The target was immediate early protein ICP-18 from Frog virus 3.

Target sequence: MRMIQAYLCDSVSGEPYTCKGDLCEIPFNRNFTIDLVNLSVSTEFQVKITMTPHHDLGTFVVEPKNVFSIKRAVKGDAAFKVERAAGWLPDTPQVLTLFVYERLNPVEWHSECMYENLETDGGTVIVPGEATGQRFGTATEVPTMFLFKSMFVVKGV

Starting binder sequence: IERLRRNIRILEDVARGDARRIRRKERAGGGEENQQSIRMLKAMRRVLLAQARDLKRQLAAAIAAQ

The two are predicted to dock like this:
């Protein structure tokens, strides 16, 4: 059992979408969240999230025995939403990639992640949705150890 | 057996933490943002407890096979 779990959840109900392997089918025009569950007693996890293939959504810290719902990218205020891509473009699923790290001994530091607009080749896209109001604190920069990479292949339905 | 018992305890312990957070948020009251947080915590608590129930079934099968 992994000590950190991730789910794509409906923003309104909070209910996780059922995935078949890595494939998650999310209704068009619905906001979703990326929900992280830290099951460890004492380990803080640091999760960098990117979307197809190098768009950085931010880096997030999840405290032990806690749930953290990511409602938007670090830069911006819009929710994550699945929309149908522009007309003639191929219907290509988007990939959310999570890079999971263990946080080691803390060192005081401040950092921010850059956010760029999310445009894709077509098909299913993950775009800024409605304003969320979510605020993020600045996490202290610490040494980390990479643990694993995880992916969601997002398809609109 | 011991790994299954440990994992069940972990899942149930985090679920209890979520229940405490839910109660605090319900007492604090608030608008839609607070209600959305409560719904999220309830959903995740259900997910964790469902995993714990699955592990309890596996534990019972493992004990029976001894």
């Amino acid at each position: 059992m992994r000590m950190i779990q991730a789910y794509l959840c409906d923003s309104v109900s909070g209910e996780p979408y059922t995935c078949k392997g890595d494939l998650c089918e999310i209704p068009f025009n619905r906001n979703f969240t990326i929900d992280l569950v830290n099951l460890s007693v004492s380990t803080e996890f640091q999760v960098k999230i990117t979307m197809t293939p190098h768009h950085d959504l931010g880096t997030f810290v999840v405290e032990p025995k806690n749930v953290f719902s990511i409602k938007r990218a670090v830069k911006g205020d819009a929710a994550f939403k699945v929309e149908r891509a522009a007309g003639w473009l191929p219907d290509t699923p988007q990939v959310l990639t999570l890079f999971v790290y263990e946080r080691l001994n803390p060192v005081e530091w401040h950092s921010e992640c850059m956010y760029e607009n999310l445009e894709t080749d077509g098909g299913t896209v993950i775009v800024p949705g409605e304003a969320t109001g979510q605020r993020f604190g600045t996490a202290t920069e610490v040494p980390t150890m990479f643990l694993f990479k995880s992916m969601f292949v997002v398809k609109g339905v | 057996i011991e790994r299954l018992r440990r994992n069940i305890r972990i899942l149930e312990d985090v679920a209890r933490g979520d229940a405490r957070r839910i109660r605090r948020k319900e007492r604090a009251g608030g608008g839609e943002e607070n209600q959305q947080s409560i719904r999220m915590l309830k959903a995740m608590r259900r997910v964790l407890l469902a995993q714990a129930r699955d592990l309890k079934r596996q534990l019972a099968a493992a004990i029976a096979a001894q």

Every structure and binding effect described here was predicted by computation rather than measured.

## Variant 1

Our model suggested that three binder replacements, Ile10 to Leu, Arg21 to Ala and Val47 to Ala, together greatly hindered recognition of the target. No reliable complex emerged. In the starting design, Ile10 lay against target Met3 and Leu39, Arg21 hydrogen-bonded to target Asn66 and the Lys65 backbone, and Val47 covered target Tyr7 and Pro16. The alanines probably gave up both polar and nonpolar contact.

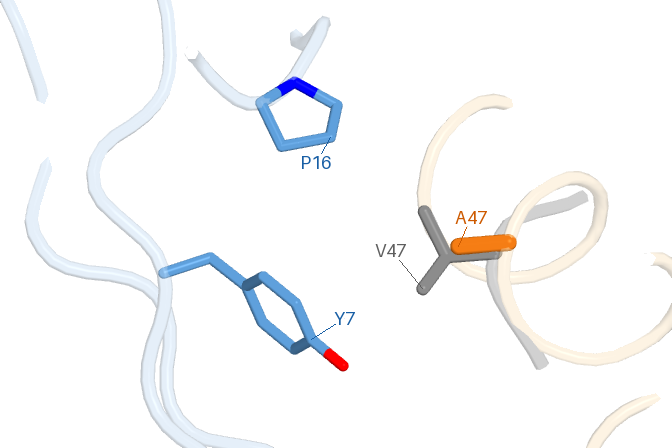
Val47 to Ala, overlaid on the earlier pose near target Tyr7 and Pro16, with the old side chain gray, the new one orange and target residues blue. Dashes in these pictures mark polar contacts in a single prediction; the text goes by what most predictions agree on, which may be fewer bonds.

## Variant 2

Consider Val14 to Phe, Ser37 to Asp and Met40 to Lys, which were predicted to improve binding. In the first helix, Val14 had touched target Leu39 and Lys65; the larger ring also reached Val37, Asn66 and Val67. In the second, Met40 had rested on target Val67 and Ser69, whereas Lys40 kept Ser69, hydrogen-bonded to Thr33 and formed a salt bridge with Asp35. Position 37 still only grazed target Lys71.

Wider burial and charge pairing plausibly outweighed losses that included binder Asp13's salt bridge to target Lys65. This became the best design so far.

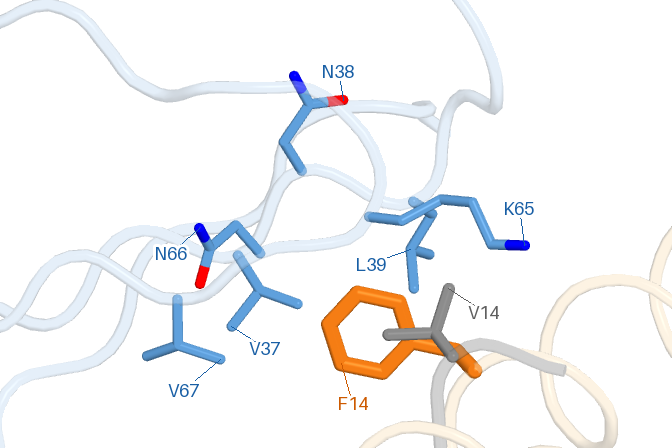
Val14 to Phe beside target Val37, Leu39, Lys65, Asn66 and Val67.

## Variant 3

With Phe14 to Ile, Asp18 to Asn and Ala43 to Asp introduced, predicted affinity fell sharply. The binder's placement became uncertain. Asp18 had lacked a steady partner, so suspicion fell on losing the broad Phe14 ring and on putting a negative charge where Ala43 had met target Gly14 and the acidic Glu15.

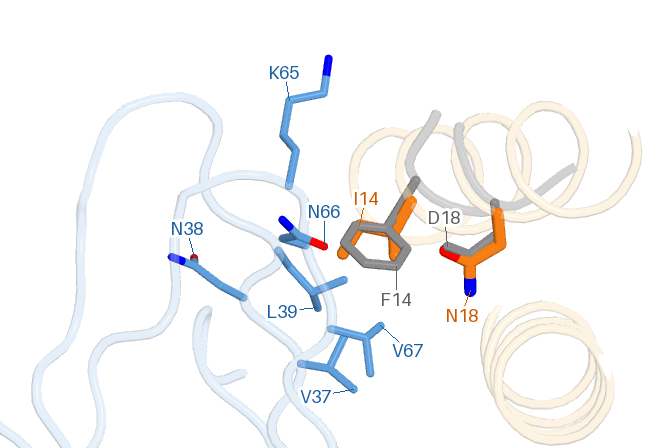
Phe14 to Ile and Asp18 to Asn, overlaid on the earlier pose near target Val37, Leu39 and Val67.

## Variant 4

Our model suggested that Phe14 to Val, Ala43 to Ser and Arg46 to Lys hindered recognition. Ser43 added hydrogen bonds to target Gly14 and Glu15, and Lys46 preserved arginine's salt bridge with Glu15. Val14, however, reached only target Leu39 and Lys65, making the missing ring the likeliest cause.

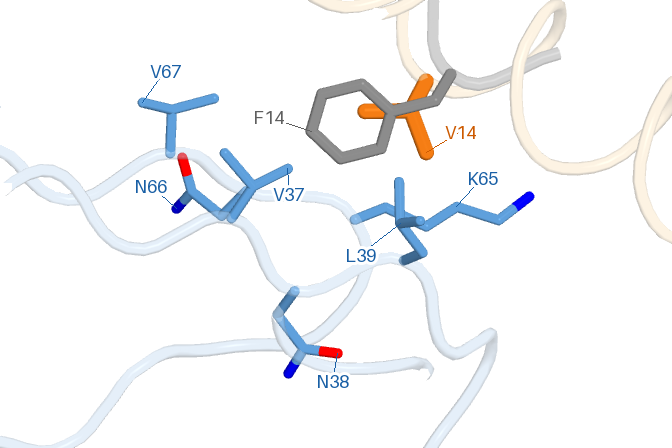
Phe14 to Val beside target Val37, Leu39, Lys65 and Val67.

## Variant 5

Consider Asn7 to Phe, Arg39 to Tyr and Ala43 to Lys, which were predicted to worsen binding greatly. The model found no dependable arrangement. Asn7 had touched target Met1, Arg39 had hydrogen-bonded to the backbone of target Val12, and Ala43 had sat against the same target loop. Losing that bond or crowding the loop may have contributed.

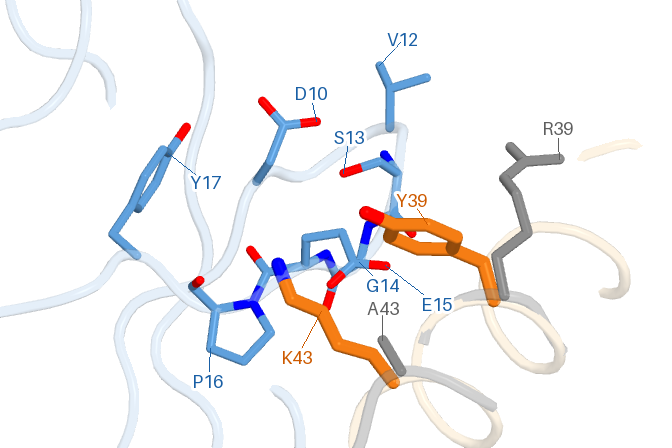
Ala43 to Lys and Arg39 to Tyr, overlaid on the earlier pose along target Val12 to Pro16.

## Variant 6

With Arg21 to Asp, Met44 to Tyr and Gln51 to Val introduced, computed affinity dropped steeply. No pose was trustworthy. Aspartate could not donate Arg21's hydrogen bond to the backbone of target Lys65, nor could valine reproduce Gln51's bonds to target Gln5 and Tyr7. A rigid tyrosine may also have fitted poorly where flexible Met44 met target Tyr7 and Val37.

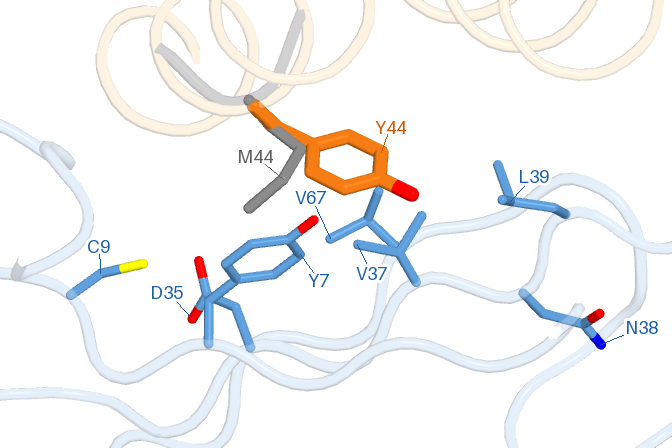
Met44 to Tyr, overlaid on the earlier pose near target Tyr7, Val37 and Val67.

## Variant 7

Our model suggested that Asn7 to Lys, Ala43 to Leu, Met44 to Asp and Gln51 to His strongly hindered recognition. The complex was poorly defined. Asp44 would have brought a charge against target Tyr7 and Val37, a surface where shedding water is costly for a carboxylate. The altered partners of target Met1, Gly14, Glu15 and Gln5 could also have mattered.

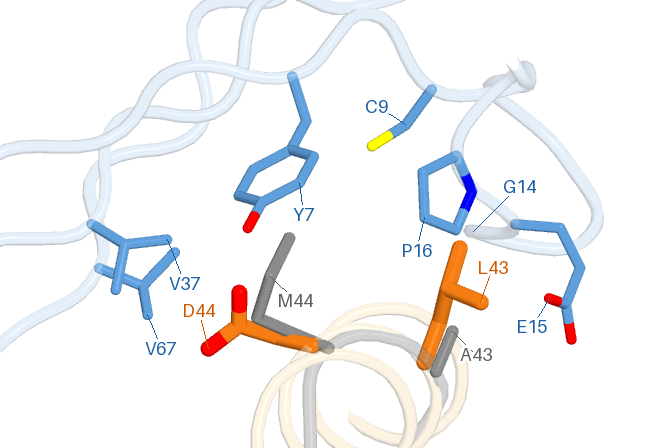
Met44 to Asp and Ala43 to Leu, overlaid on the earlier pose near target Tyr7, Glu15 and Val37.

## Variant 8

Consider Leu11 to Val, Arg39 to Lys and Arg46 to Tyr, which were expected to weaken binding. Shorter Val11 kept target Met1 but lost target Leu39, as did binder Leu48. Lys39 touched target Ser13 but lacked arginine's bond to the Val12 backbone, and neutral Tyr46 gave up the salt bridge to target Glu15. Any of these losses might have been responsible.

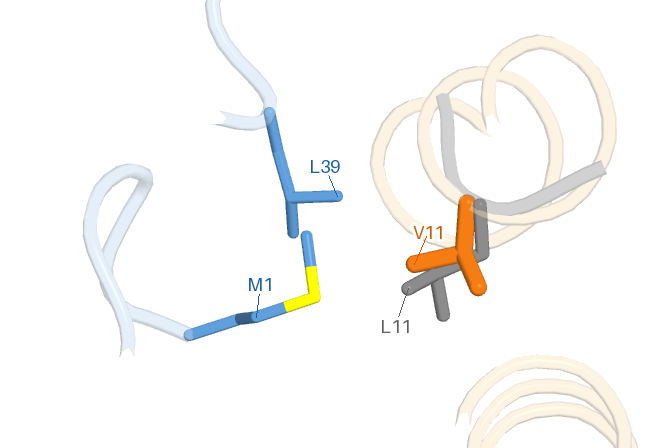
Leu11 to Val beside target Met1 and Leu39.

## Variant 9

With Asp18 to Leu, Ala43 to His, Met44 to Ile and Ile63 to Glu introduced, predicted affinity rose. His43 kept alanine's contacts with target Gly14 and Glu15, reached Pro16 and hydrogen-bonded to the Ser13 backbone. Leu18 newly brushed target Val67, Ile44 made lighter contact than methionine had, and position 63 stayed off the interface.

Binder Glu33 and Asp37 now paired with target Lys71, binder Gln36 met target Val12, and binder Arg21 regained target Asn66. Binder Arg46 lost target Glu15, and binder Val47 lost target Pro16. The gain could not be assigned to one replacement, and all four were carried forward in the best design so far.

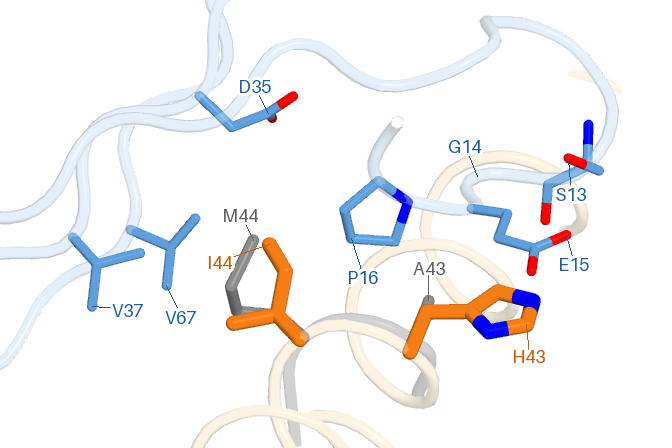
Ala43 to His and Met44 to Ile beside target Ser13 to Pro16, Val37 and Val67.

## Variant 10

Our model suggested that Phe14 to Val, Gln36 to Asp, Asp37 to Glu and Leu48 to Val severely hindered recognition. The binder found no convincing position. Phe14 and Leu48 had both covered target Leu39, so shrinking them together probably left this hydrophobic patch underfilled. Gln36 had touched target Val12, while Glu37 at least retained the charge facing target Lys71.

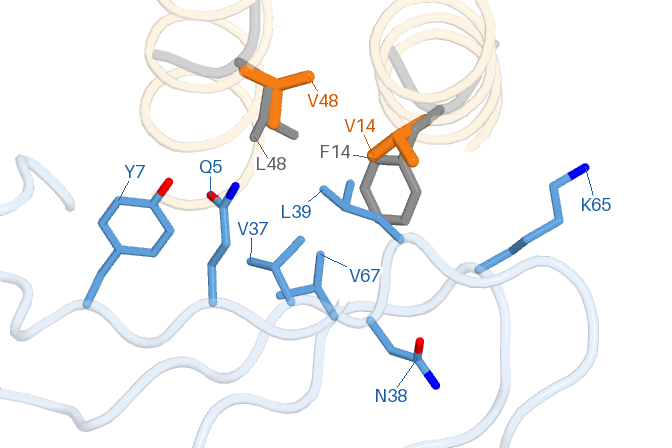
Phe14 to Val and Leu48 to Val, overlaid on the earlier pose near target Val37 and Leu39.

## Variant 11

Consider Leu11 to Phe, Phe14 to Asp and Glu33 to Met, which were predicted to make binding much worse. No reliable pose remained. Asp14 would have placed a small, charged group against nonpolar target Val37, Leu39 and Val67, and Met33 could not form a salt bridge with target Lys71. Phe11 also added bulk beside target Met1 and Leu39.

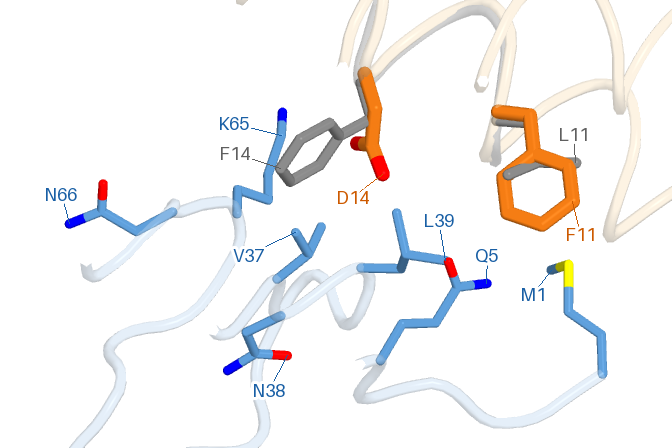
Phe14 to Asp and Leu11 to Phe, overlaid on the earlier pose near target Met1, Val37 and Leu39.

## Variant 12

With Leu11 to Phe, Arg39 to Lys, Lys40 to His and Gln51 to Leu introduced, modelled affinity fell far. The docking was again uncertain. Lys40 had lain along target Cys9 and Gly14, bonding to Thr33, Ser69 and Asp35; shorter, mostly neutral histidine was unlikely to sustain that network. Leu51 could not hydrogen-bond to target Gln5 or Tyr7, and the replacements at 11 and 39 also altered contact residues.

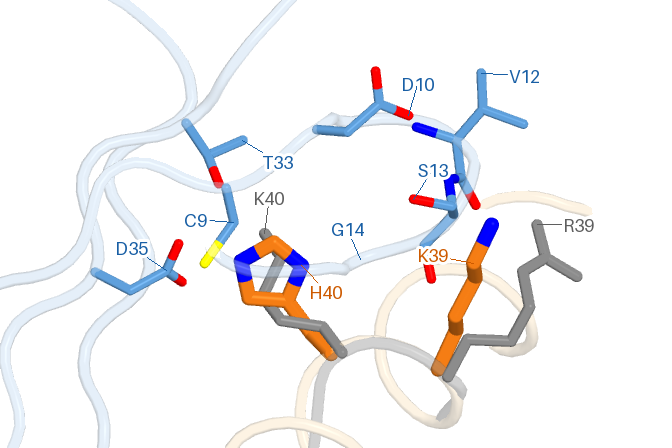
Lys40 to His and Arg39 to Lys, overlaid on the earlier pose near target Val12, Thr33 and Asp35.

## Variant 13

Our model suggested that Asn7 to Asp, Gln35 to Glu, Asp37 to Ser and His43 to Ser left recognition about unchanged. Asp7 still touched target Met1, position 35 had no steady partner, and Ser37 lost target Lys71. Ser43 exchanged histidine's bond to target Ser13 for bonds to Gly14 and Glu15, and binder Arg46 recovered its salt bridge to Glu15. Gains and losses may have cancelled, and the variant was not kept.

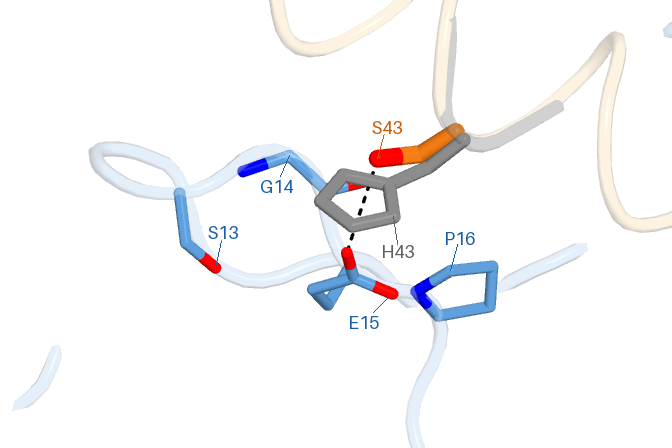
His43 to Ser beside target Ser13, Gly14, Glu15 and Pro16.

## Variant 14

Consider Arg21 to Ile, His43 to Leu and Gln51 to Asn, which were predicted to weaken binding markedly. Ile21 lost the hydrogen bond to target Asn66, and Leu43 lay against target Gly14 and Glu15 without bonding to Ser13. Asn51, one carbon shorter than glutamine, merely skimmed target Tyr7 and no longer bonded to it or Gln5. Polar links thus disappeared at separate sites, a plausible cause of the decline.

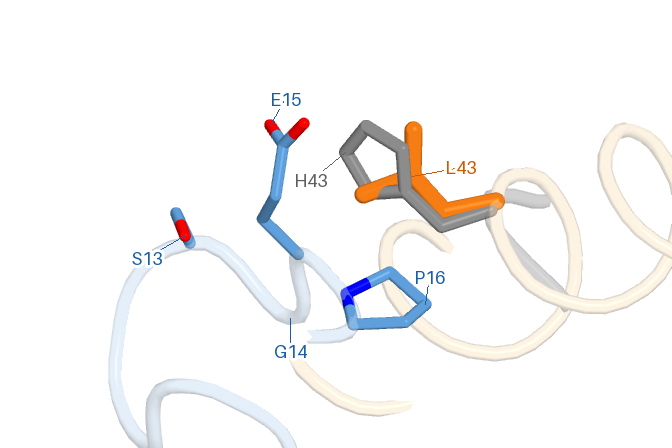
His43 to Leu beside target Ser13, Gly14, Glu15 and Pro16.

## Variant 15

With Asn7 to Asp, Asp37 to Ser and His43 to Ala introduced, predicted affinity held roughly steady. Asp7 kept target Met1, Ser37 lost target Lys71, and Ala43 touched only target Glu15, which again paired with binder Arg46. Neither the Asp37 salt bridge nor a hydrogen bond from position 43 therefore seemed essential. The best design so far was retained.

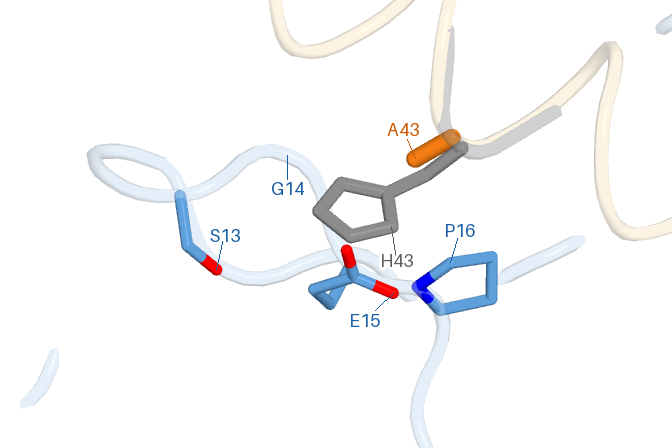
His43 to Ala beside target Ser13, Gly14, Glu15 and Pro16.

## Variant 16

Our model suggested that Ile10 to Val, Leu11 to Phe, Glu33 to Lys and His43 to Asn greatly hindered recognition. Val10 and Phe11 kept their predecessors' partners, and Asn43 bonded to the backbone of target Ser13 and Gly14. Lys33, however, replaced the salt bridge to target Lys71 with a like charge, and binder Lys40 lost target Cys9 and Gly14. Repulsion may have contributed, but the contacts did not fully explain so large a drop.

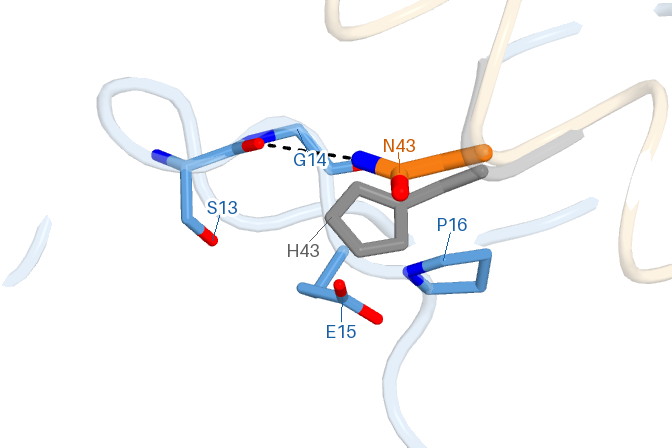
His43 to Asn beside target Ser13, Gly14, Glu15 and Pro16.

## Variant 17

Consider Ile1 to Met, Val47 to Leu and Ala62 to Glu, which were predicted to strengthen binding. Binder positions 1 and 62 made no steady target contact before or after. Val47 had been touching only target Tyr7, whereas the longer leucine reached Pro16 as well. Fuller coverage of these rings was the likeliest explanation, although it was not tested alone. All three replacements were kept.

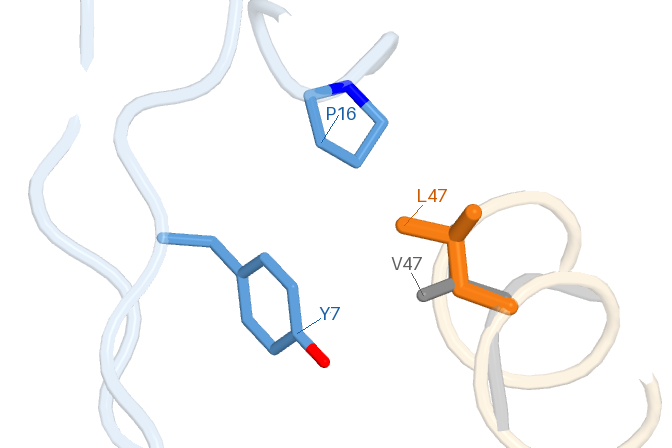
Val47 to Leu beside target Tyr7 and Pro16.

## What the predictions favored

Variant 17, which accumulated the replacements of variants 2, 9 and 17, was the best design overall. It had a confidently modelled interface and was predicted to bind far better than the starting design.

Final binder sequence: MERLRRNIRILEDFARGLARRIRRKERAGGGEENQQDIRKLKHIRRLLLAQARDLKRQLAAEEAAQ

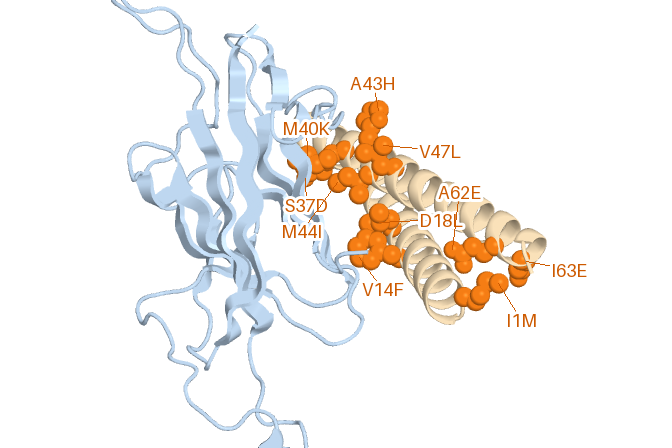
The whole final complex, with the target pale blue, the binder pale orange and side chains that differ from the start shown as orange spheres.

Because replacements always came in groups, preferences at single positions remained inferences. The predictions favored a hydrophobic center: a large aromatic at binder position 14 over target Val37, Leu39 and Val67, with binder Ile10, Leu11 and Leu48 around target Leu39. Leucine at 47 suited target Tyr7 and Pro16, and methionine or isoleucine was accepted at 44.

Around this center they favored polar side chains with sufficient reach: binder Lys40 for target Asp35, Thr33 and Ser69; binder Gln51 for target Gln5 and Tyr7; binder Arg21 for target Asn66; and binder Arg39 for the backbone of target Val12. An acid at binder position 33 complemented target Lys71. Position 43 accepted histidine, serine or alanine, and the salt bridges from binder positions 37 and 46 appeared dispensable.

The predictions argued against shrinking binder Phe14, Leu11 or Leu48, placing acids at 14 or 44, setting a positive charge opposite target Lys71, and replacing the long polar residues at 21, 39, 40 and 51. Extra bulk was no general remedy, since phenylalanine at 11 and tyrosine at 44 appeared only in variants predicted to bind much worse.